User: The target is a DUF7344 domain-containing protein from Haladaptatus, possibly just one domain of it: MKPVNTVHQPLSVDTACALLAHQHRRVILEHLQKTERGTATLSELTTSIQTQGDEIESAQQGRSVLLHQHLPKLADHGLIDYDHRSETVRYRDDSQIERLLELGRFYK

The starting binder is a nanobody: DVQLQASGGGSVQAGGSLRLSCVASQNGLYDYIMGWYRQVPGSQRERVALIFRDKTRYAGSVEGRFTISRDNAKNSIYLQMNNLKPEDSAVYYCRAIYDNIYWGQGTQVTVSS

The two are predicted to dock like this:
Amino acid sequence: MKPVNTVHQPLSVDTACALLAHQHRRVILEHLQKTERGTATLSELTTSIQTQGDEIESAQQGRSVLLHQHLPKLADHGLIDYDHRSETVRYRDDSQIERLLELGRFYK
Amino acid sequence: DVQLQASGGGSVQAGGSLRLSCVASQNGLYDYIMGWYRQVPGSQRERVALIFRDKTRYAGSVEGRFTISRDNAKNSIYLQMNNLKPEDSAVYYCRAIYDNIYWGQGTQVTVSS
């Protein structure tokens, strides 16, 4: 029997590639995919891009690029929900994003 | 839906070996990205080993000690874990990705010093 495909609306390849074209967004998504509940605080994500992200020199800079650039872009495409009150990001799984991130690990 | 059943966990002394198995409910998984992940309570889930077609990748902490393999006839992947260390203790999960994301249930590995 064939694999049972769950009917859902994953991101298009073009959109997924555009979102993954920025190193900071890859760090953010990889952080979120490692958590059991798909959640992280803004502070935790800031630390991740500060330690792993290109060209982030301070926590203040990292927080700013998250709030003003990356989280809005990811939210606009439905990949995350951001609660400004609790400063919590929740990841919404997307099989296209996950597949592209994992395939990259096999090719340099 | 693909169902994944992981097994083979247990308790072993440091230096010992274990072999984990993950059986898929369906065939045709050659184009799936399959892998093993592990998690200690309170920590992030860690990627341990991946297999895609004929290619494999390992976390640095397990390279040379762990081997992922696939038996397409049995719709299974395996993780051979040699020279186990206490820091390898965790719940191990298998995962498959193609059209959707599928996780198996965990199997506990405990390595005593």

How does it sit on the target?

Model: All structures and binding effects here are computed from models, not measured. Numbering is sequential along each chain, not an antibody scheme.

The binder lies mainly along the target helix that includes Ser95 to Phe106. Its CDR3 meets the Ser95 end, and binder Arg95 forms salt bridges with target Glu98 and Glu102. Ile33 of CDR1 and Leu50, Phe52, Lys55 and Arg57 of CDR2 surround target Phe106. Framework Arg47 pairs with target Glu102 but also lies near the target's like-charged Arg105.

User: What does I33V/R57S/N100G do?

Model: Binder Ile33 contacts target Arg99, Glu102, Leu103 and Phe106. Binder Arg57 rests on target Phe106 and hydrogen-bonds to the Arg105 backbone, while binder Asn100 grazes target Thr6, His8 and Ser95.

The variant comes out ahead in the prediction and becomes the incumbent, the base for further edits. Val33 keeps target Leu103 and Phe106, Ser57 keeps Phe106, and Gly100 brushes Ser95. The pose shifts: binder Tyr98 gains target Pro10 and a backbone hydrogen bond to Gln96, while binder Gln44 leaves target Lys34 and binder Asp99 loses its bond to target Ser95. The new seating may help, but no single edit can be credited.

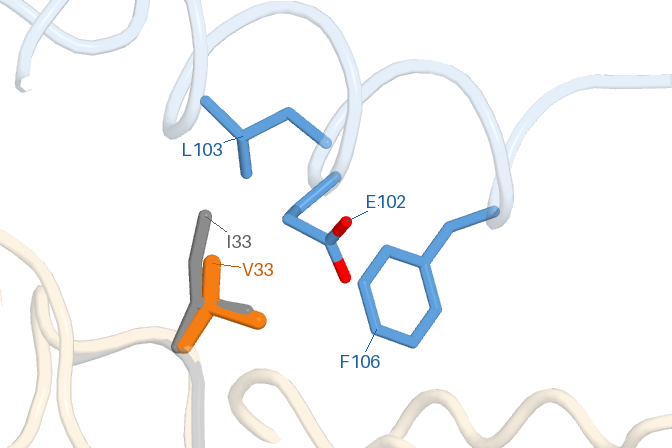
I33V near target Glu102, Leu103 and Phe106, with the old binder laid onto the new pose, the old side chain gray, the new one orange and target residues blue. Only one of the repeated predictions is pictured each time, with dashes for its possible hydrogen bonds; the description keeps to bonds found in a majority of the models.

User: Binder Tyr98 now lies against target Pro10 and Arg99 and bonds to Gln96. What about Y98M?

Model: It is predicted to destabilize the complex greatly, and no reliable pose emerges. Flexible methionine may be a poor substitute for the ring's firm surface.

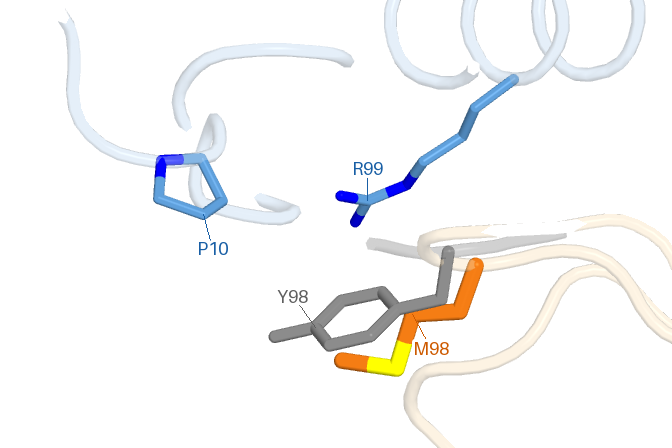
Y98M with target Pro10 and Arg99.

User: And I101L, where the CDR3 isoleucine touches target Ser95 and Glu98?

Model: That comes out behind in the prediction. Leucine keeps both contacts, but binder Ile97 loses target Glu98 and binder Asp99 loses target Pro10. Moving the side chain's branch point may disturb the neighboring loop.

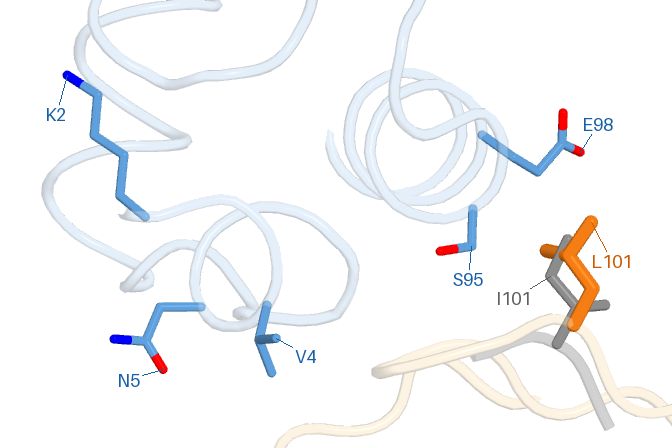
I101L with target Lys2, Val4, Asn5, Ser95 and Glu98.

User: What happens with R95N, at the arginine bridging target Glu98 and Glu102?

Model: The prediction puts it far behind. Asn95 makes no lasting target contact, binder Val33 loses target Phe106, and binder Ile97 loses target Glu98. A short, neutral amide probably lacks both the reach and the charge these glutamates favor.

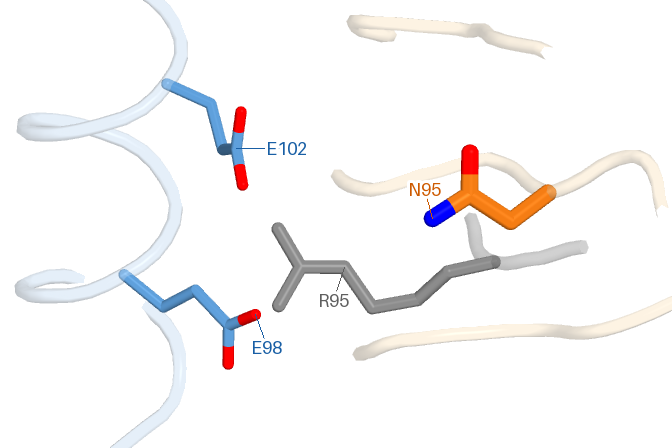
R95N with target Glu98 and Glu102.

User: Binder Ile97 sits against target Glu98 and Arg99. How does I97M fare?

Model: A large destabilization is predicted. Methionine keeps both and adds target Glu102, but binder Arg95 stops packing against target Glu98, and binder Tyr98 loses target Pro10 and its Gln96 bond. The longer chain seems to gain its contact at its neighbors' expense.

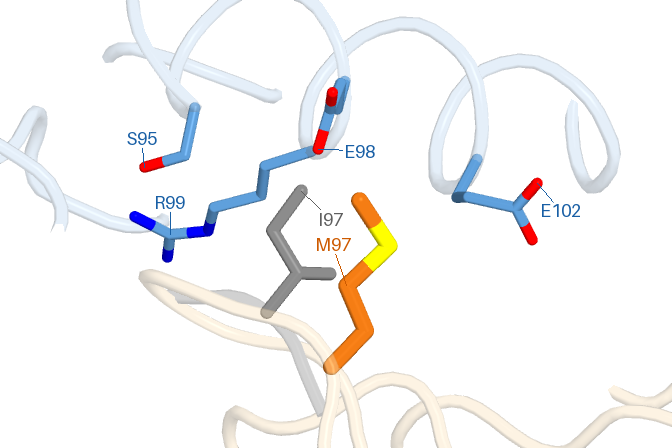
I97M with target Ser95, Glu98, Arg99 and Glu102.

User: What about D99G, where the CDR3 aspartate rests on target Pro10?

Model: It falls behind in the prediction. Glycine only skims target His8, Pro10 and Ser95, although binder Asp31 gains a backbone hydrogen bond to target Arg99. Removing the side chain may leave the loop too flexible.

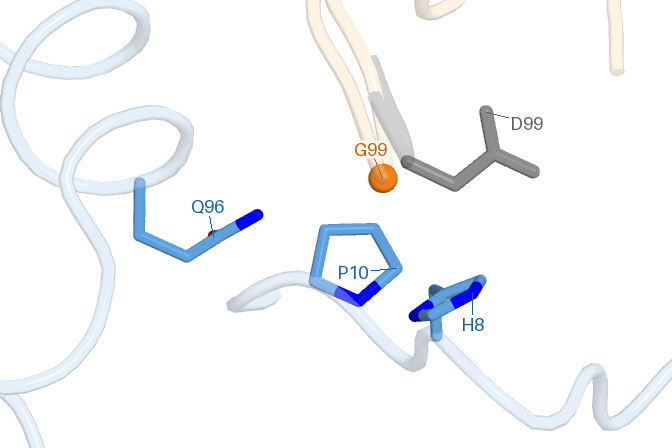
D99G with target His8, Pro10 and Gln96.

User: How does R95F do in place of the salt bridges to target Glu98 and Glu102?

Model: It is predicted to destabilize the complex severely, with no dependable pose. Phenylalanine offers bulk but no positive charge, a likely mismatch for two carboxylates.

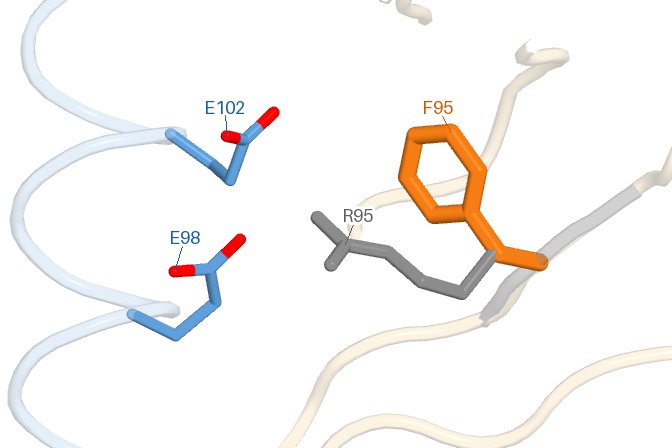
R95F laid onto the earlier design's pose, with target Glu98 and Glu102.

User: And R95L, replacing the same bridging arginine?

Model: This also comes out far behind in the prediction, without a settled pose. Polar, aromatic and aliphatic replacements all fare badly, suggesting that arginine's charge and reach matter.

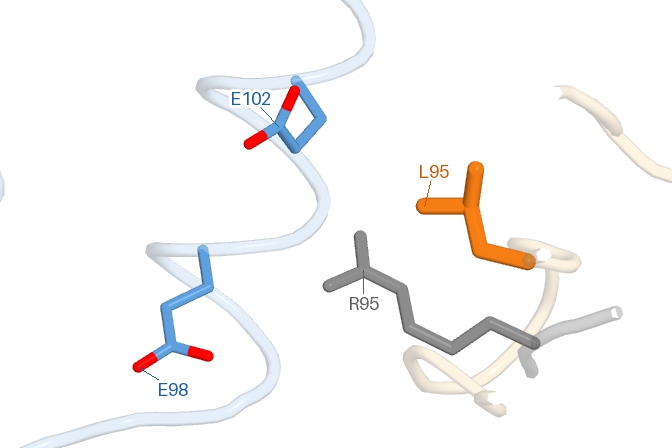
R95L with target Glu98 and Glu102.

User: What does D99N do at the aspartate touching target Pro10?

Model: The prediction is essentially unchanged, so the incumbent stays. Asparagine only brushes target Pro10 and Ser95. Taken with D99G, this suggests that having a side chain matters more here than its charge.

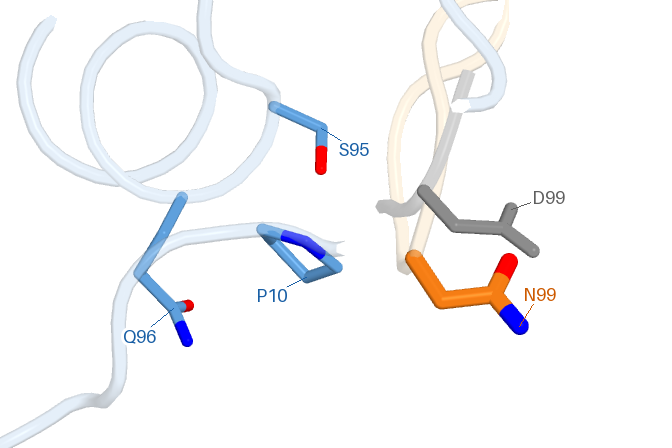
D99N with target Pro10, Ser95 and Gln96.

User: What about Y98L, at the tyrosine contacting target Pro10, Arg99 and Gln96?

Model: It is predicted to destabilize the complex. Leucine keeps the packing and the backbone hydrogen bond, so the contacts alone don't explain the loss. Perhaps a flat ring covers proline and arginine better than leucine or methionine can.

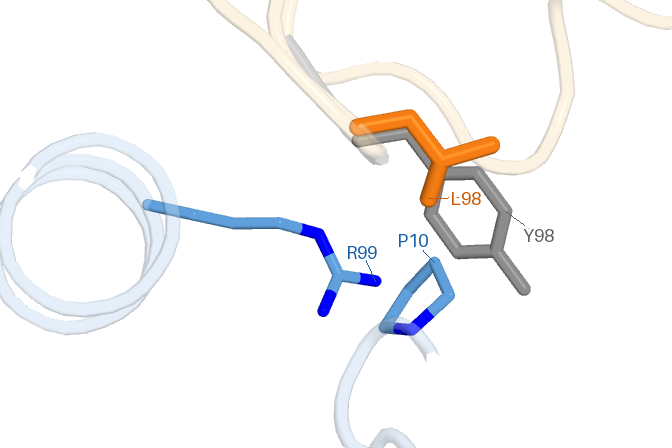
Y98L with target Pro10 and Arg99.

User: Binder Gly100 just grazes target Ser95. Does G100S matter?

Model: It comes out level in the prediction and is not kept. Serine makes the same faint contact, so its hydroxyl apparently adds little.

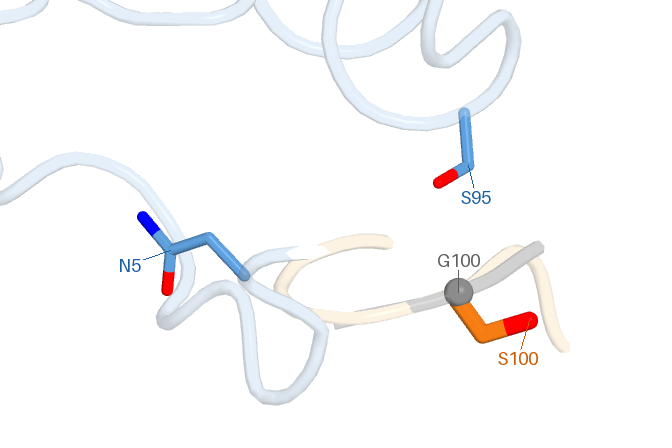
G100S with target Asn5 and Ser95.

User: How about L50Y/S57G/Y98E?

Model: Binder Leu50 touches target Glu102, Arg105 and Phe106, binder Ser57 touches Phe106, and binder Tyr98 holds target Pro10, Arg99 and Gln96. The variant lands far behind in the prediction, and its pose is uncertain. Losing the Tyr98 ring could contribute, as could crowding or loosening CDR2, but the effects cannot be separated.

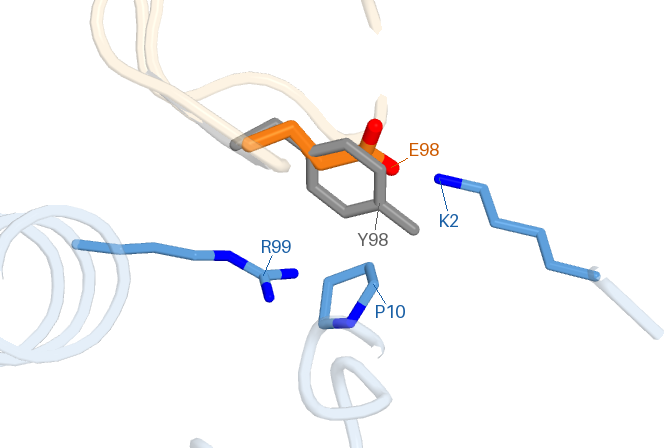
Y98E with target Lys2, Pro10 and Arg99.

User: Binder Lys55 lies against target Phe106 and Tyr107. What does K55S do?

Model: Predicted stability is about the same, and the incumbent stands. Serine keeps only target Phe106, so lysine's charge and its Tyr107 contact seem dispensable.

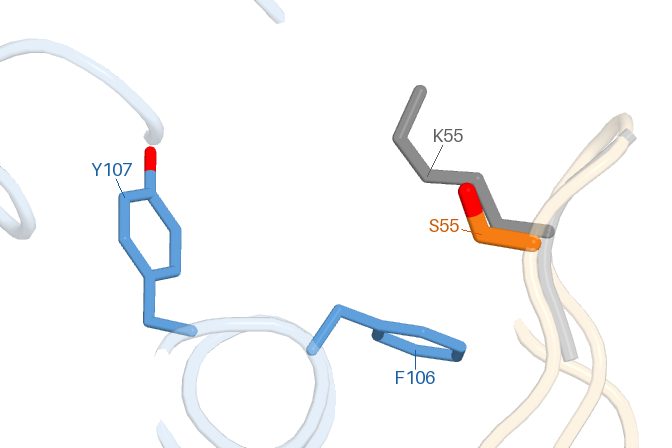
K55S with target Phe106 and Tyr107.

User: And I97L, at the isoleucine on target Glu98 and Arg99?

Model: This edit is predicted to stabilize the complex and gives a new incumbent. Leucine keeps both contacts and adds target Ser95. Binder Asp31 gains a backbone hydrogen bond to target Arg99, and binder Phe52 reaches target Tyr107. Binder Val33, Leu50 and Arg95 lose packing against target Leu103, Arg105 and Glu98, respectively. Leucine's branched shape probably fits the helix while sparing the Tyr98 contacts that methionine disrupts.

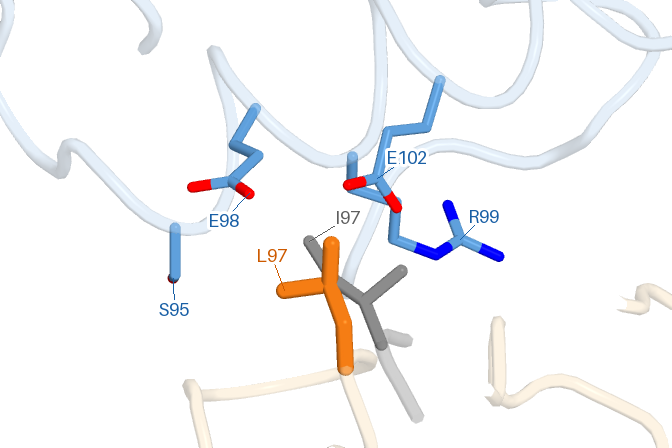
I97L with target Ser95, Glu98, Arg99 and Glu102.

User: Binder Ser57 touches target Phe106. What about S57M?

Model: The prediction is roughly a tie, so serine stays. Methionine adds target Arg105, and binder Arg47 gains a salt bridge to target Glu102. Extra contacts need not improve predicted binding.

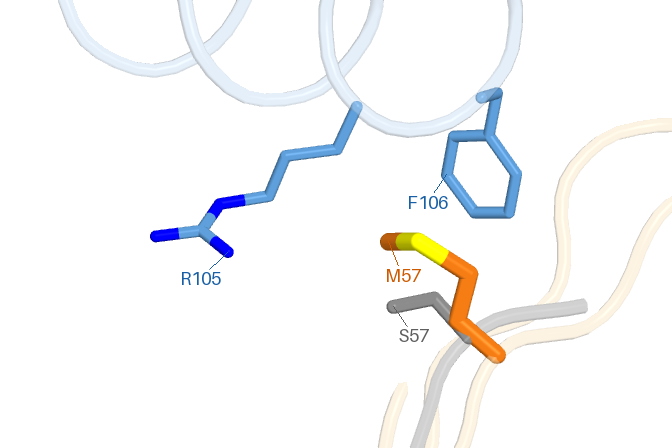
S57M with target Arg105 and Phe106.

User: Binder Val33 now contacts target Glu102 and Phe106. How does V33I fare?

Model: It comes out ahead in the prediction and becomes the incumbent. Isoleucine keeps both and regains target Leu103, although binder Asp31 loses its bond to target Arg99. The extra carbon probably fills out the hydrophobic patch. I33V may therefore have been a passenger in the first variant, though the surroundings have since changed.

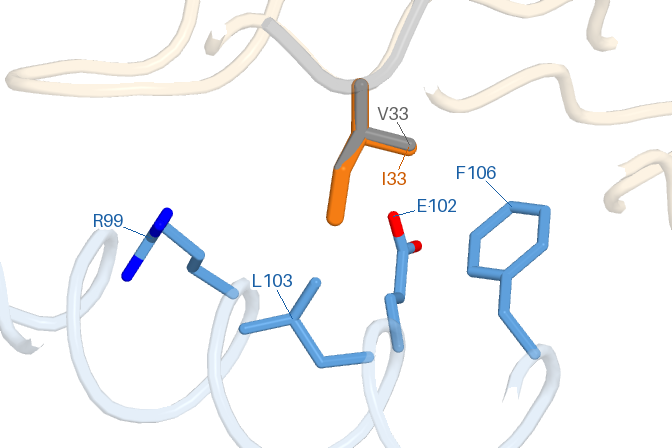
V33I with target Arg99, Glu102, Leu103 and Phe106.

User: What about G100L, where the glycine now skims target Ser95 and Gln96?

Model: It is predicted to destabilize the complex. Leucine only brushes target Ser95, while binder Asp31 regains its bond to target Arg99. The contacts offer no clear cause. Since serine is tolerated, bulk or exposed hydrophobic surface may be the cost.

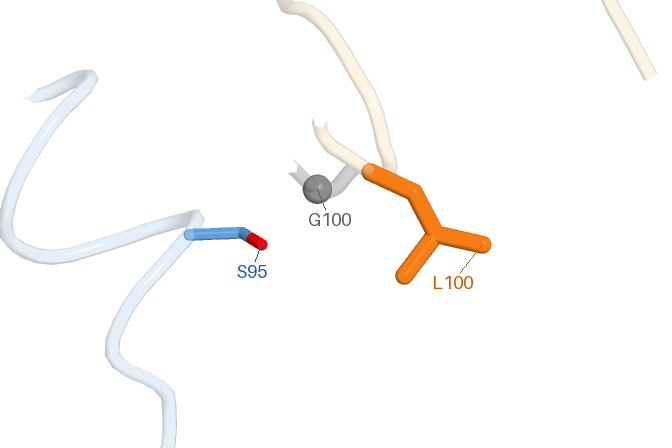
G100L with target Ser95.

User: Which design is best overall?

Model: The incumbent, carrying R57S/I97L/N100G with Ile33 restored, comes out far ahead of the start in the prediction and has a confidently modelled interface: DVQLQASGGGSVQAGGSLRLSCVASQNGLYDYIMGWYRQVPGSQRERVALIFRDKTSYAGSVEGRFTISRDNAKNSIYLQMNNLKPEDSAVYYCRALYDGIYWGQGTQVTVSS

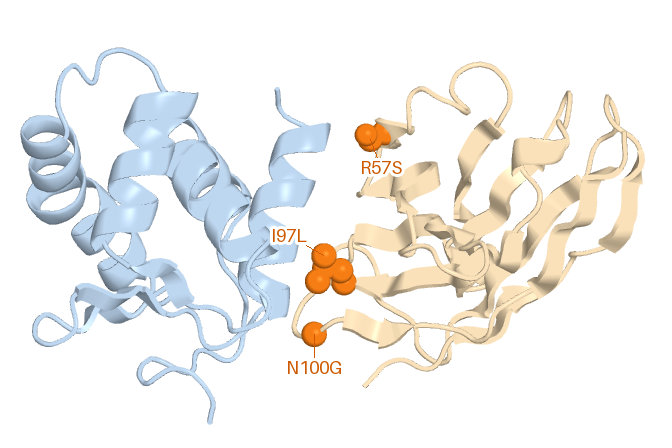
The whole final complex, with the target pale blue, the binder pale orange and the side chains that differ from the start as orange spheres.

User: What does this target want from a binder?

Model: The predictions favor a long, positive side chain, binder Arg95, at target Glu98 and Glu102, with framework Tyr37 also hydrogen-bonding to Glu102. In CDR3 they favor branched Leu97 against target Ser95, Glu98 and Arg99, aromatic Tyr98 over target Pro10 and Arg99, and Ile101 beside target Ser95. The target's hydrophobic patch around Leu103 and Phe106 suits binder Ile33, flanked by Leu50 and Phe52, though neither of those two is tested alone.

Binder positions 55 and 57 appear tolerant, position 99 accepts aspartate or asparagine, and position 100 does best small. The predictions argue against uncharged residues at 95, methionine at 97, losing the ring at 98, glycine at 99, and leucine at 100 or 101.